# Side-chain replacements in a nanobody against YgiN

The binder covered a surface of the alphaproteobacterial quinol monooxygenase YgiN where methionine-rich helical segments lay beside a loop and a strand bearing charged residues. All structures and outcomes were computational predictions, untested by experiment.

Target sequence: MLILMGHITLAPSDVAEFLADTRDFVANTRKLDGCLFYSIAMDDQASGRVLTVERWKDQDALTAHTQRPEMAEVMGKWMGTIKMDIQKYDASNERDLTN

Starting nanobody: DVQLVESGGGLVQAGGSLRLSCAASGFTLGRANTYWGRQAPGKGREWVSGILADDYLIAYASSVKGRFTISRDNAKNTLYLQMNNLKPEDTALYYCAKENKDPDDPVYWGQGTQVTVSS

The two are predicted to dock like this:
């Protein structure tokens, strides 16, 4: 299982448009086979900081996601504007919080 | 030290092609987020195309999509930009860049290579 988490930073004036542009992208991503968790959310408006957290079944599921036409469209618009500080982790032994 | 050295620019007629190269040293190109940018006379810097670490993602600005192709040769530690169907609007100084992990750190740029497209 893969966990991706970190921040996307952009000009504060662009944050609202970025979140609006990604709303349907996020909803569609959550429907993908192998997507276990996917969220892009405001962290701090004043600094232009957006939180992202993702869980994927495996690398093949993540790779298929990154090759989607919808991903290319979003990143074609935004890659030159945003700065990503996101790490990927291998995770195992998932348990309920209280176990 | 991180160094980026661009080459392959020149004068070309509209509709022509050029291949730009960016020789990188001081870091492993395939493990970094890198991109091509350009600056036309009297204008600000424009992002053109990027490739993320470990081939995670490739993306293009809408103005060049379908005409330009970014690629990387990890054995030579070199980034490429194949530019096809060039237009006068593509006239600019082209540079490659390496992003640092920390968003507060400056982007590291090469010196650039000039591309001039004549009608």
């Amino acid at each position: 299982m893969l966990i991706l988490m970190g921040h996307i930073t952009l000009a504060p004036s662009d944050v609202a448009e970025f979140l609006a542009d990604t709303r349907d992208f996020v909803a569609n991503t959550r429907k993908l086979d192998g997507c276990l968790f996917y969220s892009i959310a405001m962290d701090d408006q004043a600094s232009g900081r957006v939180l992202t957290v993702e869980r994927w079944k495996d690398q093949d599921a993540l790779t298929a996601h990154t090759q989607r036409p919808e991903m290319a469209e979003v990143m074609g618009k935004w890659m030159g504007t945003i700065k990503m500080d996101i790490q990927k982790y291998d995770a195992s032994n998932e348990r309920d919080l209280t176990n | 030290d991180v160094q980026l050295v661009e080459s392959g620019g020149g004068l070309v007629q509209a509709g022509g092609s050029l291949r730009l190269s960016c020789a990188a040293s001081g870091f492993t190109l395939g493990r970094a987020n890198t991109y091509w940018g350009r600056q036309a006379p009297g204008k600000g810097r424009e992002w053109v195309s990027g490739i993320l670490a470990d081939d995670y993602l490739i993306a293009y600005a809408s103005s060049v999509k379908g005409r330009f192709t970014i690629s990387r040769d990890n054995a030579k530690n070199t980034l490429y930009l194949q530019m096809n169907n060039l237009k006068p609007e593509d006239t600019a100084l082209y540079y490659c860049a390496k992003e640092n992990k920390d968003p507060d750190d400056p982007v590291y740029w090469g010196q650039g290579t000039q591309v001039t497209v004549s009608s």

Numbering ran sequentially along each chain, not by an antibody scheme, and residues below are the binder's unless assigned to the target. Initially, framework W47 lay against target M79 and G80. In CDR2, L52, L57 and A59 together covered target M71, M75, M79 and M84, while Y56 met target L62 and T66. In CDR3, P103 touched target K83.

## Round 1

Y56->F and P106->L were examined, and predicted binding was essentially unaffected. Lacking the hydroxyl, F56 kept the tyrosine's contacts and added target L4. Position 106 in CDR3 made no lasting contact either way. The starting design remained the current lead.

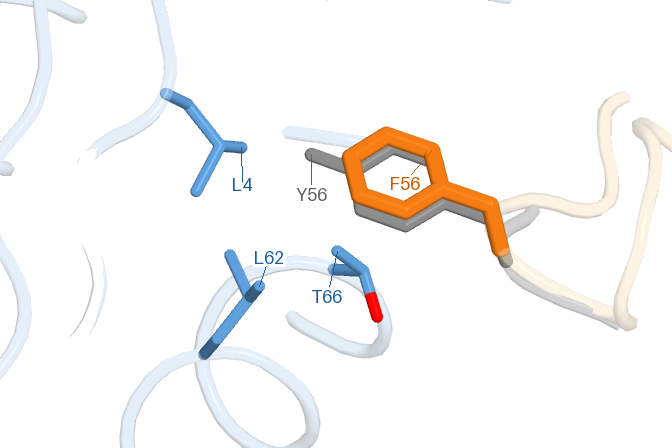
Y56->F beside target L4, L62 and T66, with the old side chain gray, the new orange and target residues blue. In every panel, a dashed line is a polar contact in that particular model; the text counts only contacts that most of the models share.

## Round 2

Y56->F with E99->Q yielded a binder predicted to grip more firmly, and it became the current lead. F56 again reached target L4. In CDR3, where E99 had been unengaged, Q99 touched target K83 and hydrogen-bonded to the target I82 backbone, while K101 gained a salt bridge to target D85. Comparison with round 1 suggested that the amide, a hydrogen-bond donor, helped.

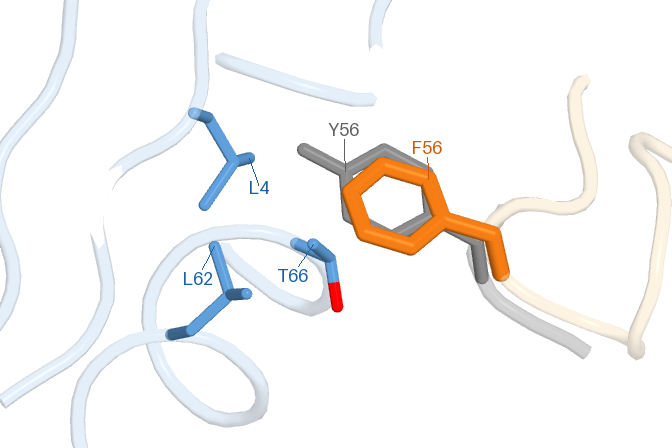
Y56->F with target L4, L62 and T66.

## Round 3

Between the current lead and the L29->F, R31->S, P103->S variant, the better predicted binder was the lead. Neither CDR1 position engaged the target. S103 kept proline's backbone hydrogen bond to target K83 but lost its contact with target T9. The Q99 hydrogen bond and K101 salt bridge also disappeared, possibly outweighing a new bridge from D104 to target K83.

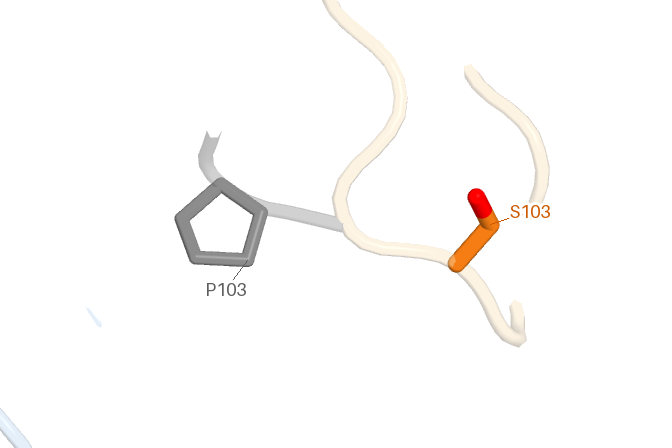
P103->S, with the old binder laid onto the new pose.

## Round 4

Computationally, the binder carrying K101->L and V107->Y bound comparably to the current lead, which was retained. L101 gave up the salt bridge to target D85, and both new CDR3 side chains only grazed the surface. A new hydrogen bond from Q99 to the target M84 backbone may have compensated.

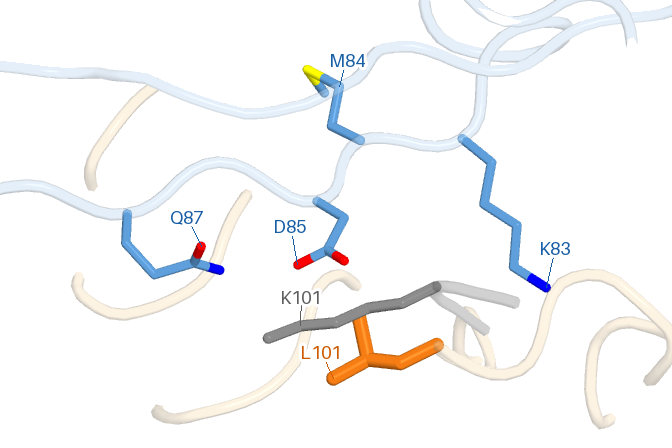
K101->L near target K83, M84 and D85.

## Round 5

N33->H with V107->Y strengthened predicted binding, and both were carried forward. H33 in CDR1, like the asparagine, only brushed target M84. Unlike the shorter valine, Y107 reached target K83 and hydrogen-bonded to the target I82 backbone. Q99 shifted its bond to the target M84 backbone and Y35 met target M79, gains that apparently outweighed losing the K101 salt bridge.

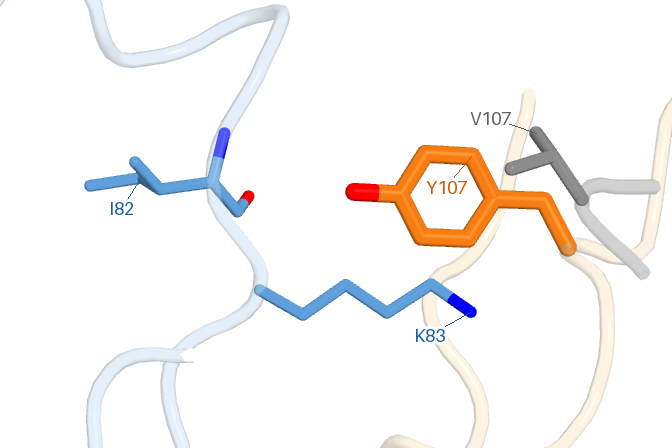
V107->Y beside target I82 and K83.

## Round 6

H33->V, F56->L and D105->E were examined, and predicted binding was greatly diminished. V33 sat closer against target M84, and E105 preserved a CDR3 backbone hydrogen bond to target K83. However, L56 lost target L4, and Y35 left target M79. An aromatic ring may have filled the space at 56 better, although that replacement was not isolated.

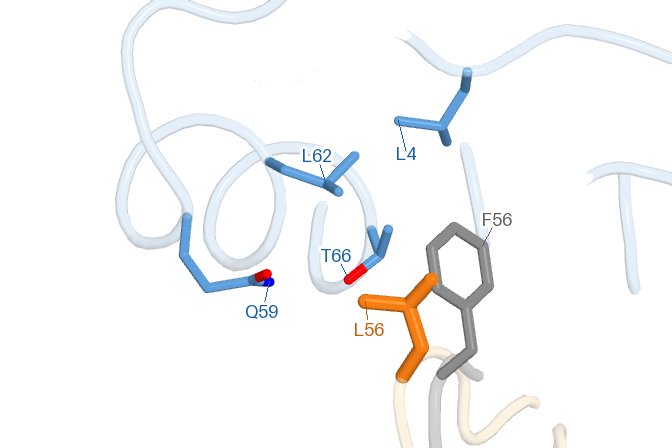
F56->L among target L4, L62 and T66.

## Round 7

L57->A, I58->T and Q99->E yielded a binder expected to grip far less firmly than the current lead. Leucine had covered target T66, M71, M75 and M79, whereas alanine merely skimmed the last two, probably leaving hydrophobic surface uncovered. T58 added only a glancing contact, and E99 lost the hydrogen bond to the target M84 backbone.

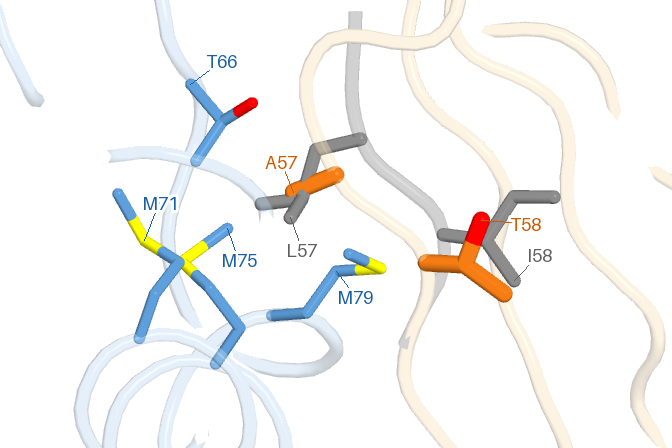
L57->A and I58->T facing target T66, M71, M75 and M79.

## Round 8

Of the current lead and the L57->F, P103->S variant, the better modelled binder was the lead. F57 touched the same residues as leucine, so its bulk added no partners. S103 kept its backbone bond to target K83 without proline's packing, while D105 and Y107 lost their hold on that lysine.

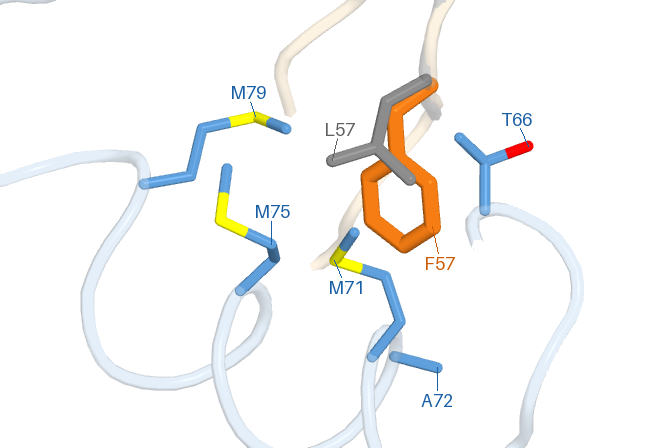
L57->F against target T66, M71, M75 and M79.

## Round 9

In the computation, the binder carrying L29->V and Q99->E bound unfavorably compared with the current lead. Position 29 stayed off the interface. E99 still touched target K83 but lost the bond to the target M84 backbone, and hydrogen bonds from P103, D105 and Y107 also vanished. The site seemed to prefer a neutral amide despite the nearby positive charge.

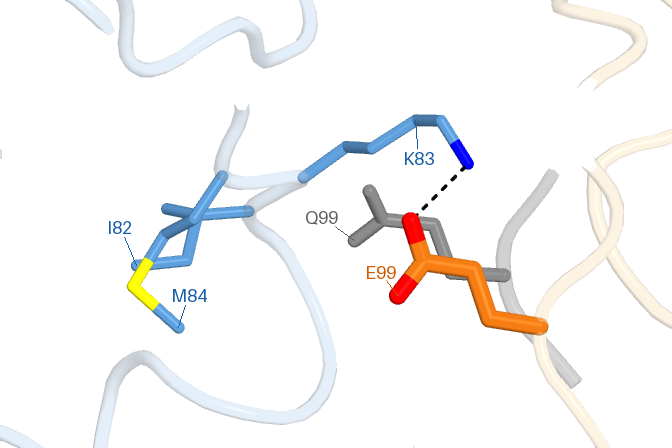
Q99->E beside target I82, K83 and M84.

## Round 10

K101->L, P103->S and P106->L greatly strengthened predicted binding, and the variant became the current lead. From positions that had made little or no contact, L101 settled against target K83 and D85, and L106 against target T81 and K83. S103 kept its backbone bond to target K83 and N100 added one, although Y107 disengaged.

The leucines plausibly enclosed the lysine's hydrocarbon stem, with the loss of both prolines letting the loop adjust. Each replacement had appeared earlier without a gain, suggesting that context mattered.

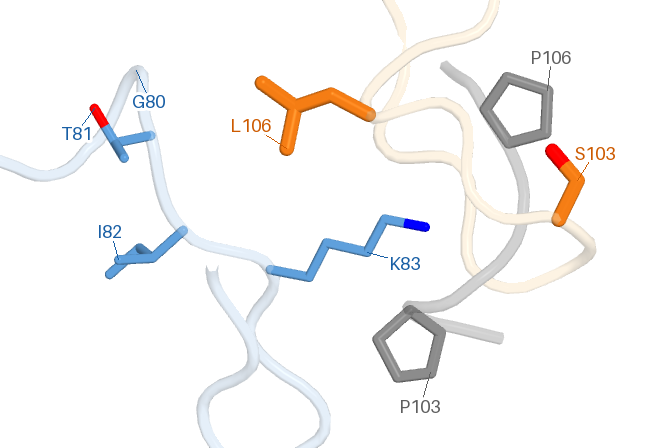
P106->L and P103->S near target T81, I82 and K83, with the old binder laid onto the new pose.

## Round 11

L57->M and L106->W were examined, and modelled binding was diminished. M57 covered the same methionines as leucine. W106 left target T81 and reached target T9, L10 and I82, while N100, S103 and D105 lost their backbone bonds to target K83. The large ring may have displaced the loop.

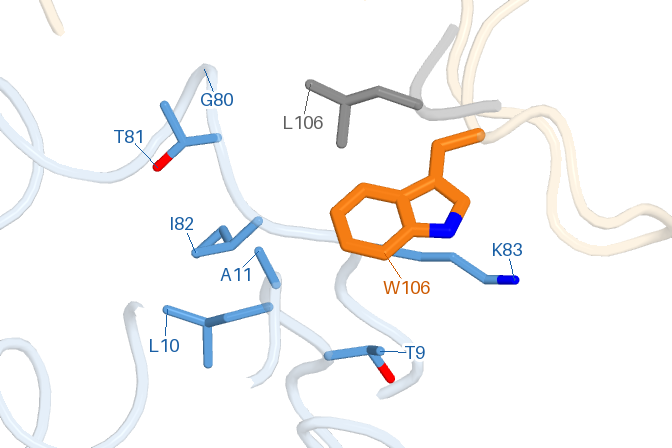
L106->W near target T9, L10, I82 and K83.

## Round 12

L57->F with L101->K yielded a binder predicted to hold far less firmly than the current lead. F57 added target T66. K101 exchanged leucine's packing for a backbone bond to target K83, while S103 and D105 lost theirs. In this loop, lysine apparently fitted less well beside the like-charged target K83.

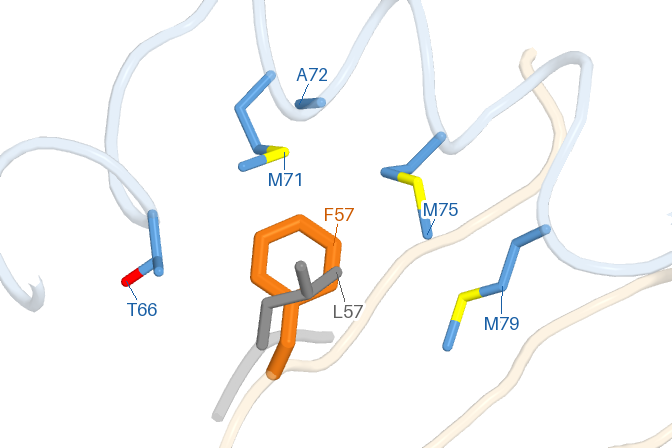
L57->F over target T66, M71, M75 and M79.

## Round 13

Between the current lead and the G50->M, A59->M variant, the better predicted binder was the lead, by far. M50 pressed on target M75 and M79, where glycine had scarcely reached, and M59 traded target M79 for target A72. L52 and L57 both lost target M79, suggesting that the added bulk crowded CDR2.

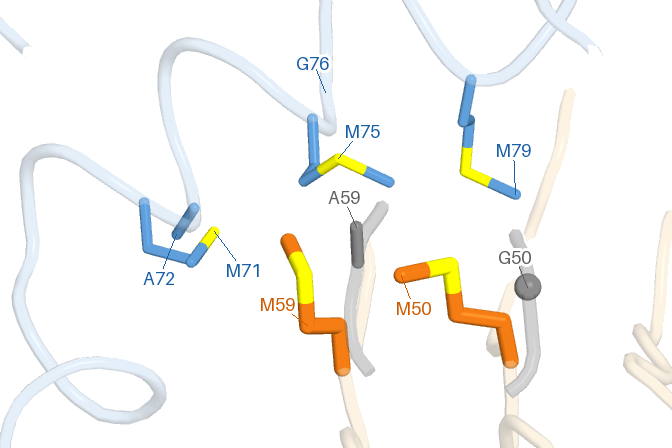
G50->M and A59->M beside target A72, M75 and M79.

## Round 14

Computationally, the binder carrying S103->Q and D105->Q bound much less favorably than the current lead. Both original residues had made backbone hydrogen bonds to target K83, but neither glutamine held any contact. L101 and L106 also lost some packing, consistent with a change in loop shape.

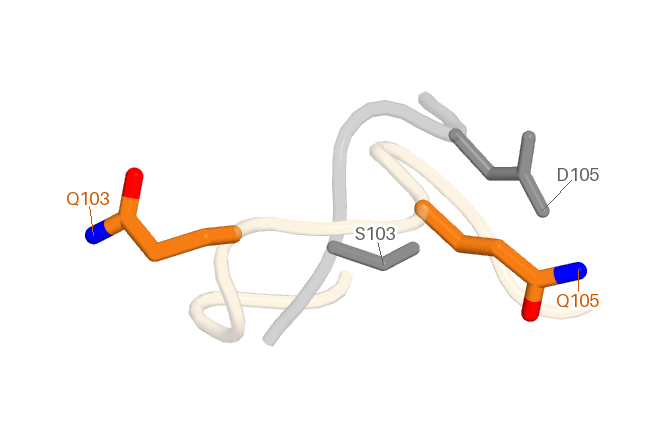
S103->Q and D105->Q in the binder.

## Round 15

Q99->I, D104->A and D105->Q sharply weakened predicted binding. The original residues had all contacted target K83, D104 only faintly, and isoleucine could not replace the amide's bond to the target M84 backbone. The variant could not be placed reliably, so no new contacts were available to explain the result.

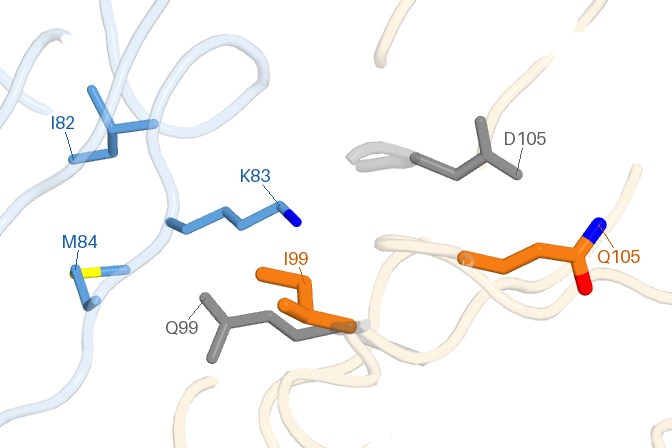
Q99->I and D105->Q near target I82, K83 and M84, with the variant laid onto the earlier pose.

## Round 16

G30->R, L57->F and L101->K were examined, and computed binding was greatly diminished. Position 30 remained unengaged, and F57 again added target T66. As in round 12, the packing at 101 and the S103 and D105 bonds to target K83 were lost, again implicating CDR3.

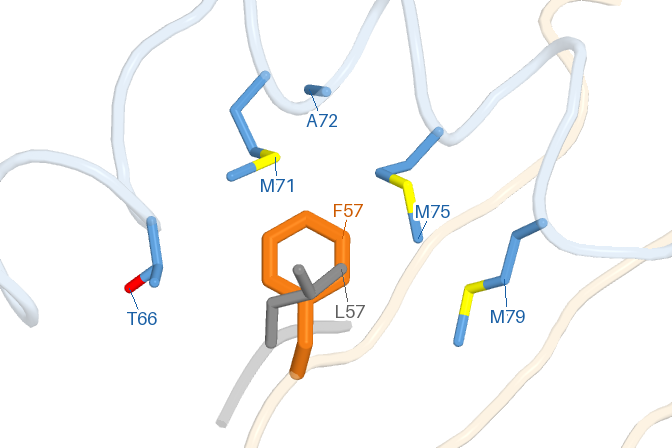
L57->F next to target T66, M71, M75 and M79.

## Round 17

A59->V, N100->F and L106->F yielded a binder expected to grip much less firmly than the current lead. V59 and F100 preserved their predecessors' contacts, while F106 exchanged target T81 for target L10. H33 lost target M84 and L52 lost target M79, so the larger side chains may have shifted the interface.

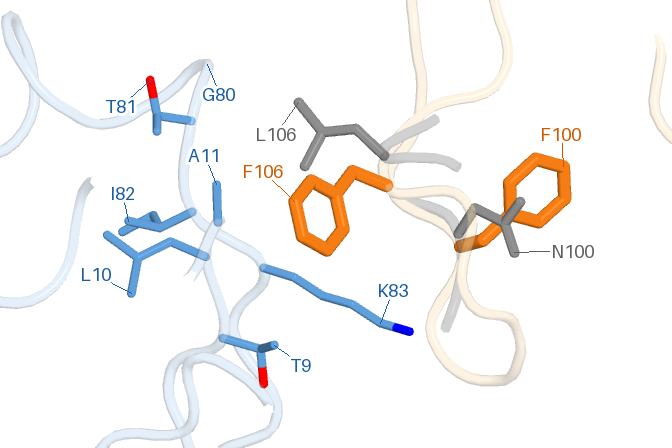
L106->F and N100->F near target L10, T81 and K83.

## Round 18

Of the current lead and the G50->D, S103->R, L106->I variant, the lead was predicted to be much the better binder. No dependable complex emerged, leaving the cause uncertain. A carboxylate near hydrophobic target M79, or an arginine near positive target K83, could have been unfavorable.

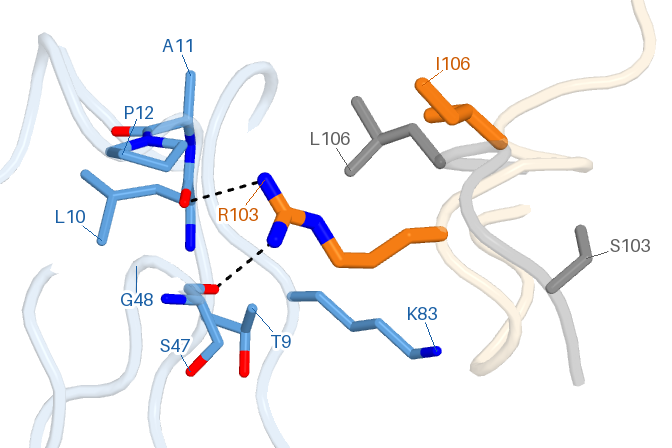
L106->I and S103->R with target T9, L10 and K83.

## Final design

The round 10 design was the best overall, predicted to bind far better than the start and with a confidently modelled interface. It carried N33->H, Y56->F, E99->Q, K101->L, P103->S, P106->L and V107->Y.

Final sequence: DVQLVESGGGLVQAGGSLRLSCAASGFTLGRAHTYWGRQAPGKGREWVSGILADDFLIAYASSVKGRFTISRDNAKNTLYLQMNNLKPEDTALYYCAKQNLDSDDLYYWGQGTQVTVSS

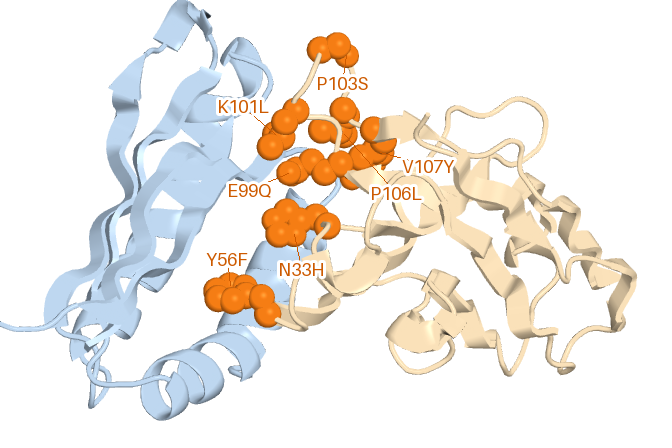
The final complex, with the target pale blue, the binder pale orange and side chains differing from the start as orange spheres.

## What the target favored

Because replacements came in groups, individual preferences were inferred. Over the target's methionines, the predictions favored a hydrophobic face of Y35, W47, L52 and L57, with small residues at 50 and 59, flanked by aromatic F56 against target L4, L62 and T66. Around target K83, they favored leucines at 101 and 106, short polar N100, S103 and D105 making backbone hydrogen bonds, and an amide at 99 bonded to the target M84 backbone.

The predictions disfavored designs that replaced L57, enlarged 50 or 59, or placed aromatics at 106 or long side chains at 103 and 105. Extra contacts elsewhere did not make up for loosening CDR3 around target K83.